The binder covers a patch of beta sheet on a SPOR domain-containing protein from Proteus mirabilis, along with the loops and helix beside it. The surface mixes aromatic and aliphatic side chains with small residues that leave backbone exposed.

Target sequence: PQPVSSSIAIAQGYYVQVGALSNQTNAQTWLTELTNALNTQGVINTTDGLHKVQLGPYSSKAQAETIKSALKQSKNIDGFIVSQ

Starting design, a 93-residue minibinder: MSIEDLFKDDDFAEKLKELAMELLDDDDESHFTVERQDNPYDVGLAIEFKDDDYFYFAFDKFDDKLFVESMNDYKASEDDLRLFRELFEEAAQ

The two are predicted to dock like this:
Amino acid sequence: PQPVSSSIAIAQGYYVQVGALSNQTNAQTWLTELTNALNTQGVINTTDGLHKVQLGPYSSKAQAETIKSALKQSKNIDGFIVSQ
Amino acid sequence: MSIEDLFKDDDFAEKLKELAMELLDDDDESHFTVERQDNPYDVGLAIEFKDDDYFYFAFDKFDDKLFVESMNDYKASEDDLRLFRELFEEAAQ
Repeated sequence: PQPVSSSIAIAQGYYVQVGALSNQTNAQTWLTELTNALNTQGVINTTDGLHKVQLGPYSSKAQAETIKSALKQSKNIDGFIVSQ
Repeated sequence: MSIEDLFKDDDFAEKLKELAMELLDDDDESHFTVERQDNPYDVGLAIEFKDDDYFYFAFDKFDDKLFVESMNDYKASEDDLRLFRELFEEAAQ
């Protein structure tokens, strides 16, 4: 049986949250732009109509820190690390 | 001071950390860490506590509204948002 801590599960790991948007189209545009720019993966994690744009998953906090630094360096964007 | 500058202000960040401490009834500052998020769509401060739980106190640049978001184990309430709004309005004067 599949473990279910909620009705929907996001893959475990470290993520860099780079936006929290109420507009789904803008959230997808932002995710697509950043994943292409950094050649990485990401998800939109939606709760109560808030679309959180998160890069990841990454297997270590160090990998997530590398992505956070690359975001700042290449796009001058701040983000913060979350774990799921 | 602009909204974006307010979220970079150390005094405002400290006030948001104190709000988070009050909301969680925890007066040990070593349990809390402040992180920033700023992008074309929103700006805010994440107050991290315990093992990766957080409050994210933020401004939605597209809808021009304040919001509070939190980790799965804690769900921000309308009272949390009201307190954040009051603090924001005092600081923005």

The binder meets this surface with four strands and their loops, reaching the target's Phe80, Ala20, Leu50 and Trp30. All structures and mutation effects here come from computational prediction, with nothing measured. Each candidate mutates the parent, the best binder so far.

Problem: Does changing Asn39 to Ser and Glu69 to Ser raise, lower or preserve predicted binding?

Solution: It raises it. Loop residue 39 trades a hydrogen bond to the target's Val18 backbone for contact with its Trp30. On strand 4, Ser69 gives up a salt bridge to target Lys52, while binder Tyr54, Tyr56 and Asp60 gain hydrogen bonds. Smaller side chains may let the sheet settle differently, though neither mutation is isolated. Both carry forward.

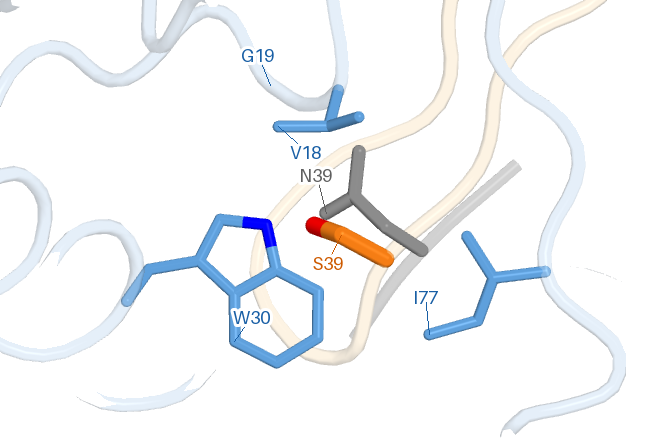
Asn39 to Ser near target Val18 and Trp30, with the old side chain gray, the new one orange and target residues blue. Each close-up shows one of several predicted models, with close polar atoms joined by dashes; the text counts only contacts that most of the models share.

Problem: Would the Asp42 to Ser candidate be preferred over the parent?

Solution: Yes, it is predicted to bind better, and becomes the parent. This strand 2 residue keeps its hydrogen bond to the target's Ala20 backbone, and binder Ser39 and Pro40 now reach target Ile77. Serine plausibly supplies the bond without the cost of burying a charge.

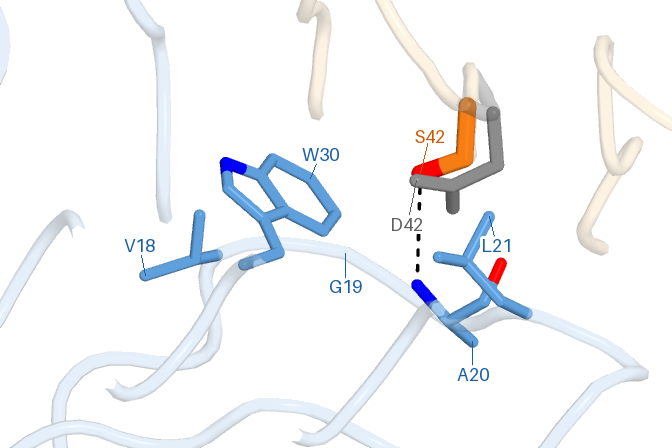
Asp42 to Ser beside target Gly19, Ala20 and Leu21.

Problem: Is predicted binding better after Pro40 to Lys and Asp60 to Glu, or not?

Solution: It's far worse. In the parent, loop residue Pro40 rests on target Ile77, and Asp60 on strand 3 hydrogen-bonds to target Ser22. The candidate cannot be placed reliably, so a loosened loop or an overlong acid is only a guess.

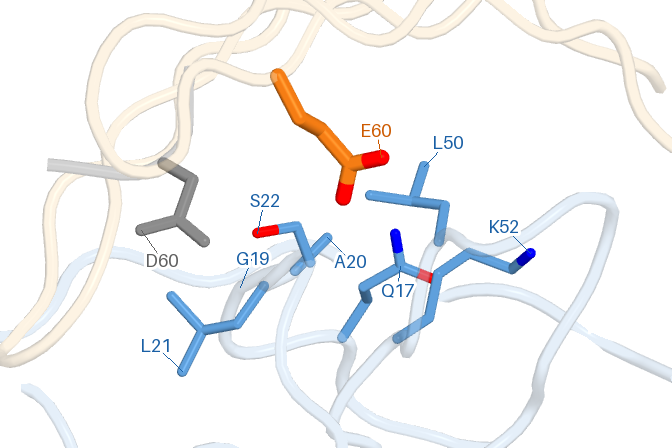
Asp60 to Glu, overlaid on the parent's pose, near target Leu21 and Ser22.

Problem: Is Arg36 to Thr with Phe67 to Ile an improvement or a regression?

Solution: A regression in predicted binding. Position 36, on strand 1, only grazes the target either way. On strand 4, Ile67 keeps contact with target Leu50 but no longer reaches its Ser22, which may account for the loss.

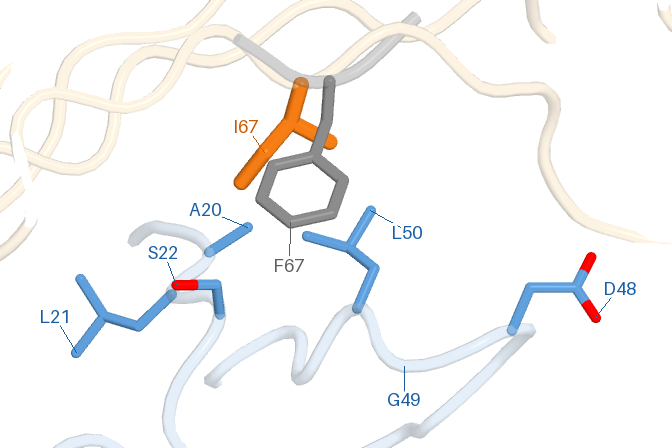
Phe67 to Ile near target Ser22 and Leu50.

Problem: Do Gln37 to Arg and Phe62 to Leu raise, lower or preserve modelled binding?

Solution: They lower it sharply. Gln37, on strand 1, hydrogen-bonds to the target's Val18 backbone; the longer arginine loses that bond and lies against target Asp78 and Phe80. Binder Glu35 and Ala46 lose their hold on that same Phe80. Loop residue 62 keeps target Asn26 but lets go of Leu21.

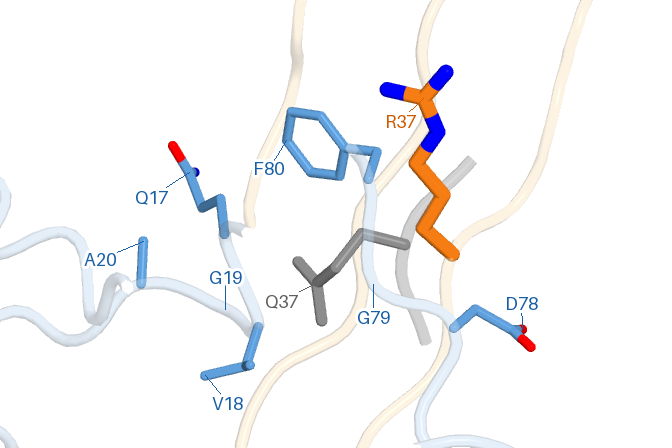
Gln37 to Arg among target Val18, Asp78 and Phe80.

Problem: Would Arg36 to Tyr with Ser69 to Phe be preferred for engaging the target?

Solution: No, the parent is expected to bind better. Tyr36 stays peripheral, while Phe69 presses against target Thr47, Asp48 and Leu50, where serine hardly made contact. The added contacts don't explain the decline.

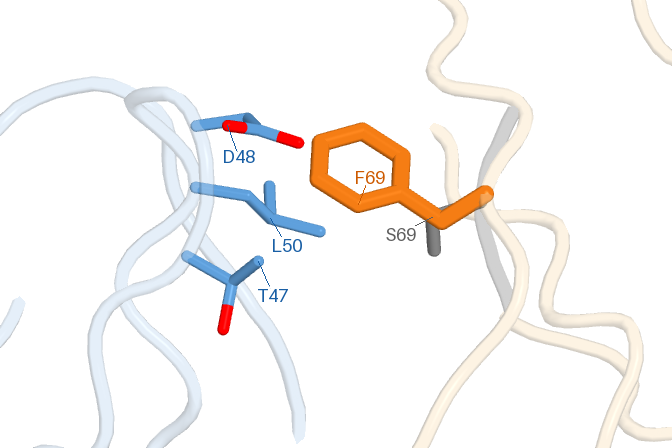
Ser69 to Phe beside target Thr47, Asp48 and Leu50.

Problem: Is computed binding better after Pro40 to Glu and Asp60 to Ile?

Solution: No, it's much worse, and no dependable complex emerges. Isoleucine's side chain cannot make Asp60's hydrogen bonds to target Ser22, but the loss of binder Pro40 could matter too.

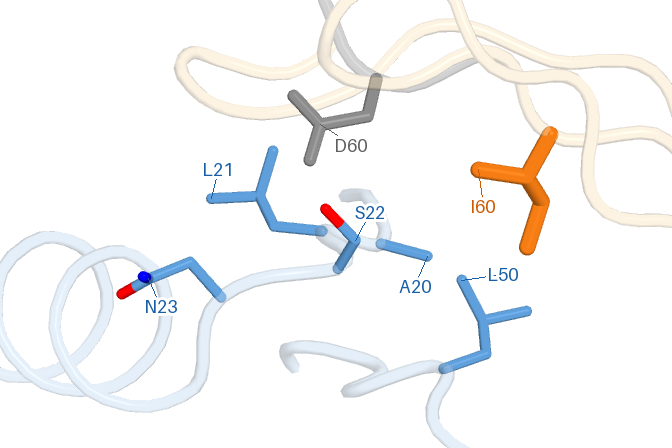
Asp60 to Ile, overlaid on the parent's pose, near target Leu21 and Ser22.

Problem: Is Phe62 to Leu with Phe67 to Asn an improvement or a regression?

Solution: A predicted improvement, and both mutations are kept. Asn67 still touches target Leu50 and adds a hydrogen bond to target Ser22, as binder Asp63 loses its own. An amide can partner that hydroxyl in a way phenylalanine and isoleucine cannot. Leu62 again contacts only target Asn26.

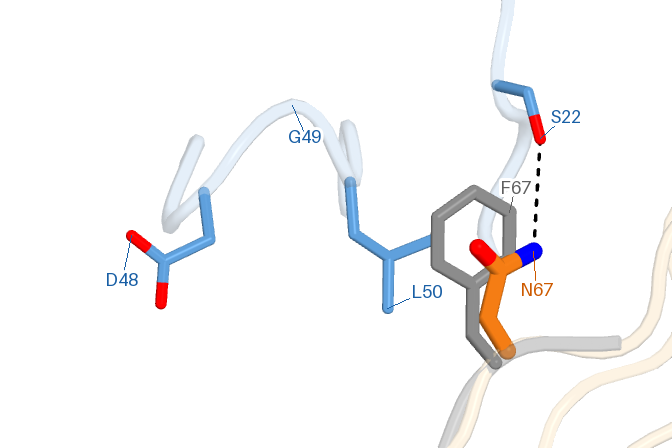
Phe67 to Asn near target Ser22 and Leu50.

Problem: Do Gln37 to Glu and Phe49 to Arg raise, lower or preserve predicted binding?

Solution: They lower it greatly, leaving the binder's placement uncertain. Glu37 puts a charge where glutamine bonded to target backbone. Phe49, on strand 2, has no lasting target contact, so any harm from arginine might act through the binder's fold.

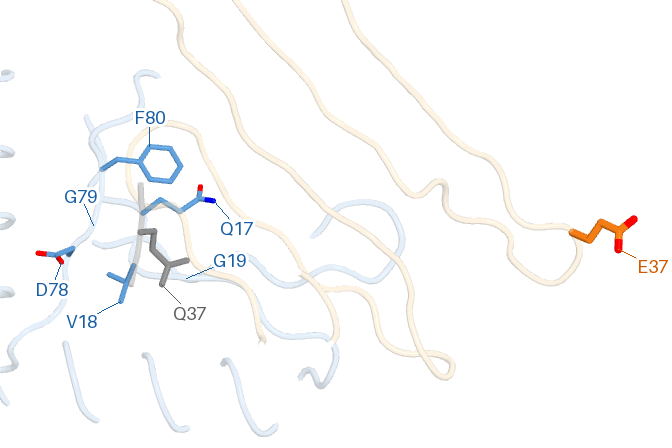
Gln37 to Glu, overlaid on the parent's pose, near target Val18 and Phe80.

Problem: Would Asp52 to Lys be preferred over the parent?

Solution: No, the parent has better predicted binding. The loop aspartate brushes target Ser83, whereas lysine finds no partner. Binder Tyr54 also loses target Val82, and binder Met71 loses target Gln17 and Lys52, suggesting that the charge reversal unsettles this edge.

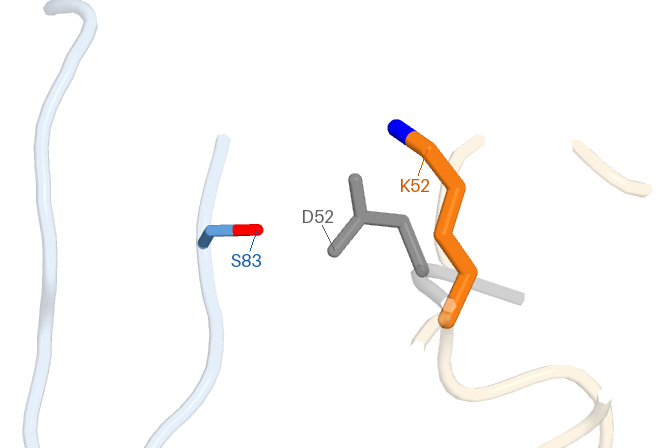
Asp52 to Lys near target Ser83.

Problem: Is modelled binding better after Gln37 to Glu and Lys50 to Arg, or not?

Solution: Not better; about unchanged. Glu37 loses the backbone hydrogen bond but still fits against target Val18, Gly19 and Phe80, so shape may matter more than that bond. Binder position 50, on strand 2, stays out of steady contact.

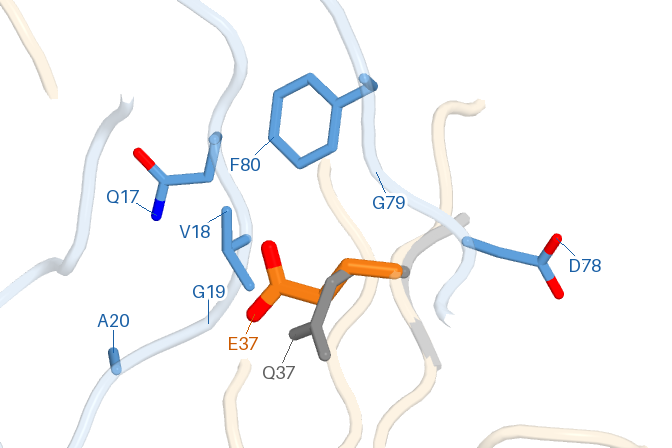
Gln37 to Glu among target Val18, Gly19 and Phe80.

Problem: Is combining Glu18 to Lys, Gln37 to Glu and Phe49 to Arg an improvement or a regression?

Solution: A large predicted regression, with no trustworthy pose. Binder Glu18, in helix 2, has no stable target contact. Since Glu37 is tolerated alongside Arg50, suspicion falls on Arg49, present in both Glu37 candidates that fare badly.

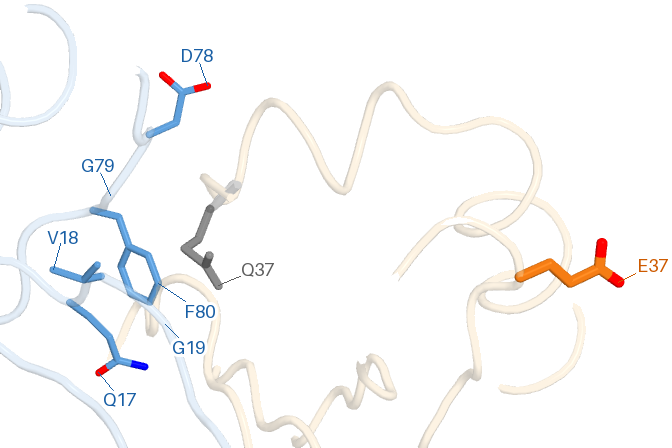
Gln37 to Glu, overlaid on the parent's pose, beside target Gly19 and Phe80.

Problem: Does returning Leu62 to Phe raise, lower or preserve predicted binding?

Solution: It roughly preserves it, and Leu62 stays. The ring regains target Leu21 to no clear benefit. This credits the earlier gain to Asn67, and suggests that Arg37 drove the loss when paired with Leu62.

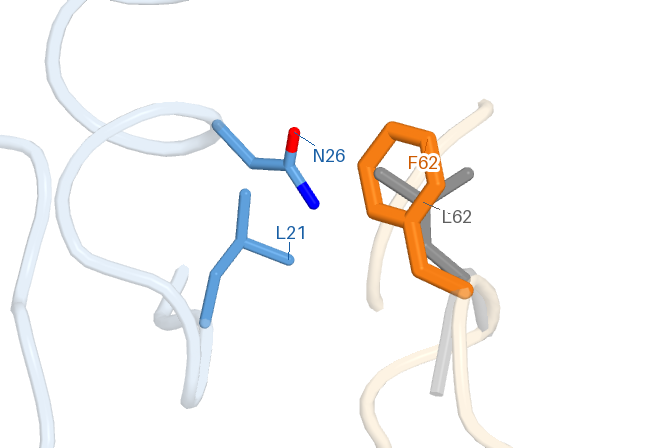
Leu62 to Phe beside target Leu21 and Asn26.

Problem: Would Ser39 to Asn with Tyr41 to Asp be preferred over the parent?

Solution: No, the parent is predicted to bind far better. Asn39 gains hydrogen bonds to the backbone of target Val18 and Asp78, but loop residue 41 loses its aromatic contact with target Trp30, and binder Gln37 shifts off target Val18 and Gly19. The new bonds apparently cannot replace that packing.

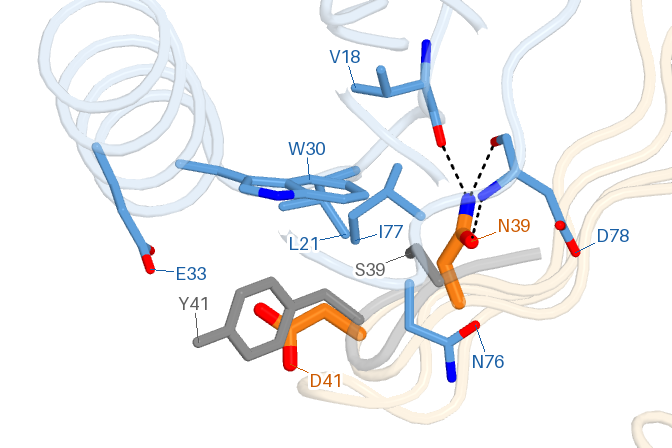
Ser39 to Asn and Tyr41 to Asp around target Val18, Trp30 and Asp78.

Problem: Is predicted binding better after Gln37 to Gly and Asn72 to Ile?

Solution: No, it's worse. Glycine removes the side chain lying against target Val18, Gly19 and Phe80, and loop residue 72 loses its hydrogen bond to the target's Ser83 backbone. Either could contribute.

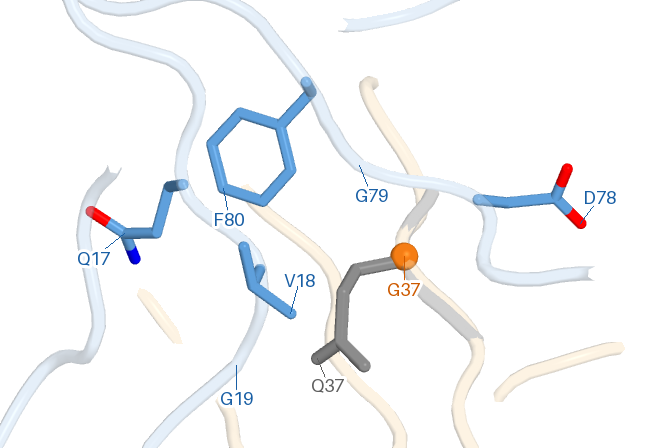
Gln37 to Gly near target Val18, Gly19 and Phe80.

Problem: Are Asp38 to Tyr, Tyr41 to Asn and Ser42 to Phe together an improvement or a regression?

Solution: A large regression in computed binding. Position 38, on strand 1, loses its backbone pairing with target Asp78, and Asn41 only skims target Trp30. Phe42 reaches that tryptophan but forfeits the hydrogen bond to target Ala20. The blame cannot be divided.

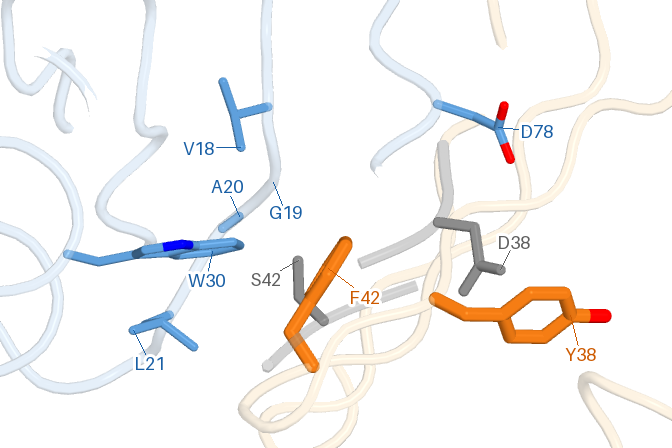
Ser42 to Phe and Asp38 to Tyr near target Ala20, Trp30 and Asp78.

Problem: Do Asp38 to Phe, Tyr41 to Arg and Asp60 to Gly raise, lower or preserve predicted binding?

Solution: They lower it steeply. The original residues hold target Asp78, Trp30 and Ser22 respectively, but the candidate yields no credible arrangement from which to read new contacts.

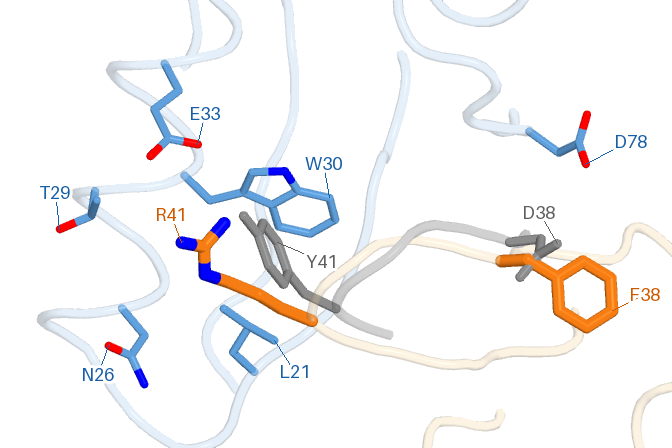
Tyr41 to Arg and Asp38 to Phe near target Trp30 and Asp78.

Problem: Would a candidate with Ala58 to Ser, Asp63 to Glu and Asn72 to Gly be preferred?

Solution: Yes, it is expected to bind better, and all three carry forward. Ser58, on strand 3, grazes target Ala20 and Leu50; loop residue Glu63 stays marginal near target Ser22, Asn23 and Asn26; and Gly72 drops the bond to target Ser83. These contacts don't explain the gain.

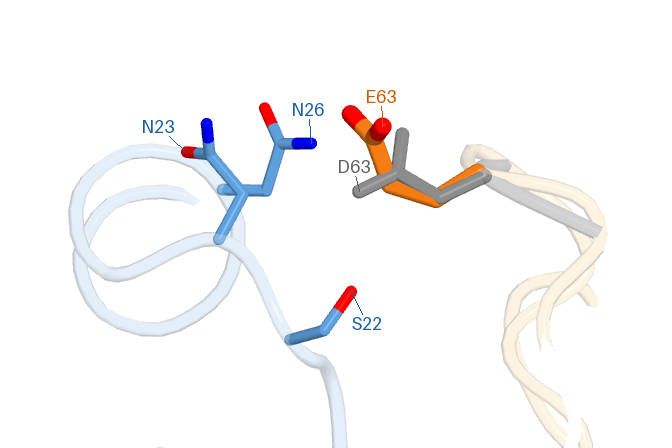
Asp63 to Glu near target Ser22, Asn23 and Asn26.

Problem: Is modelled binding better after Asp38 to Ala and Tyr54 to Ser, or not?

Solution: It's worse. Ala38 keeps the backbone pairing with target Asp78 and removes a nearby like charge. On strand 3, however, Ser54 loses target Val82, and binder Asp52 and Met71 lose contacts too, making the missing tyrosine the likelier cause.

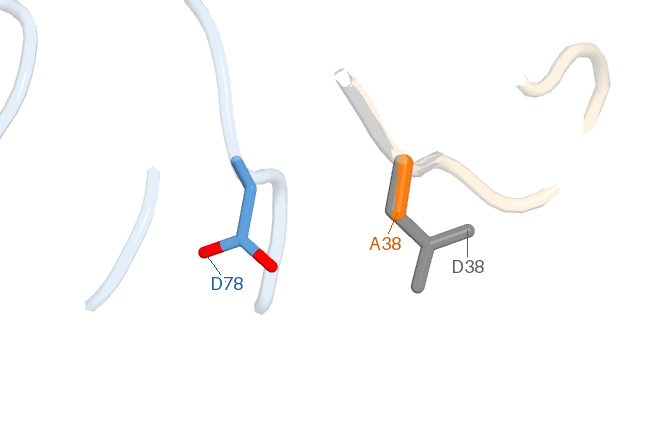
Asp38 to Ala beside target Asp78.

The best design overall carries Ser39, Ser42, Ser58, Leu62, Glu63, Asn67, Ser69 and Gly72. It is predicted to bind far better than the start, with a confidently modelled interface.

Final sequence: MSIEDLFKDDDFAEKLKELAMELLDDDDESHFTVERQDSPYSVGLAIEFKDDDYFYFSFDKLEDKLNVSSMGDYKASEDDLRLFRELFEEAAQ

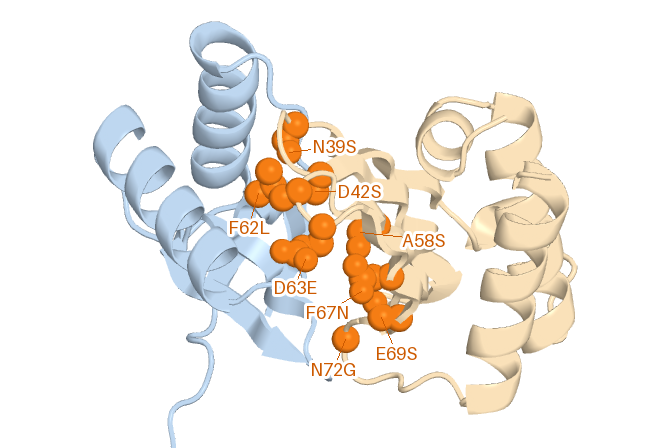
The final complex, with the target pale blue, the binder pale orange and side chains that differ from the start as orange spheres.

The predictions favor a binder that covers the target's hydrophobic side chains and meets its exposed backbone with compact polar groups. Binder position 37 suits a glutamine-sized side chain against target Val18, Gly19 and Phe80, while the backbone at 38 pairs with target Asp78. Serine at 42 suits the target's Ala20 backbone. Asparagine is favored at 67, beside target Leu50, although its bond to target Ser22 does not persist in the final model.

Binder Pro40 and Asp60 are best retained against target Ile77 and Ser22, as are binder Tyr41 and Tyr54 against target Trp30 and Val82, though these were only changed in combinations. Binder Tyr56, never mutated, spans target Ala20, Leu50 and Phe80, and position 62 accepts leucine or phenylalanine.

The predictions disfavor lysine at binder position 52 and, with the same caution about combined mutations, arginine or glycine at 37, aromatic bulk at 38, 42 or 69, and arginine in place of Phe49.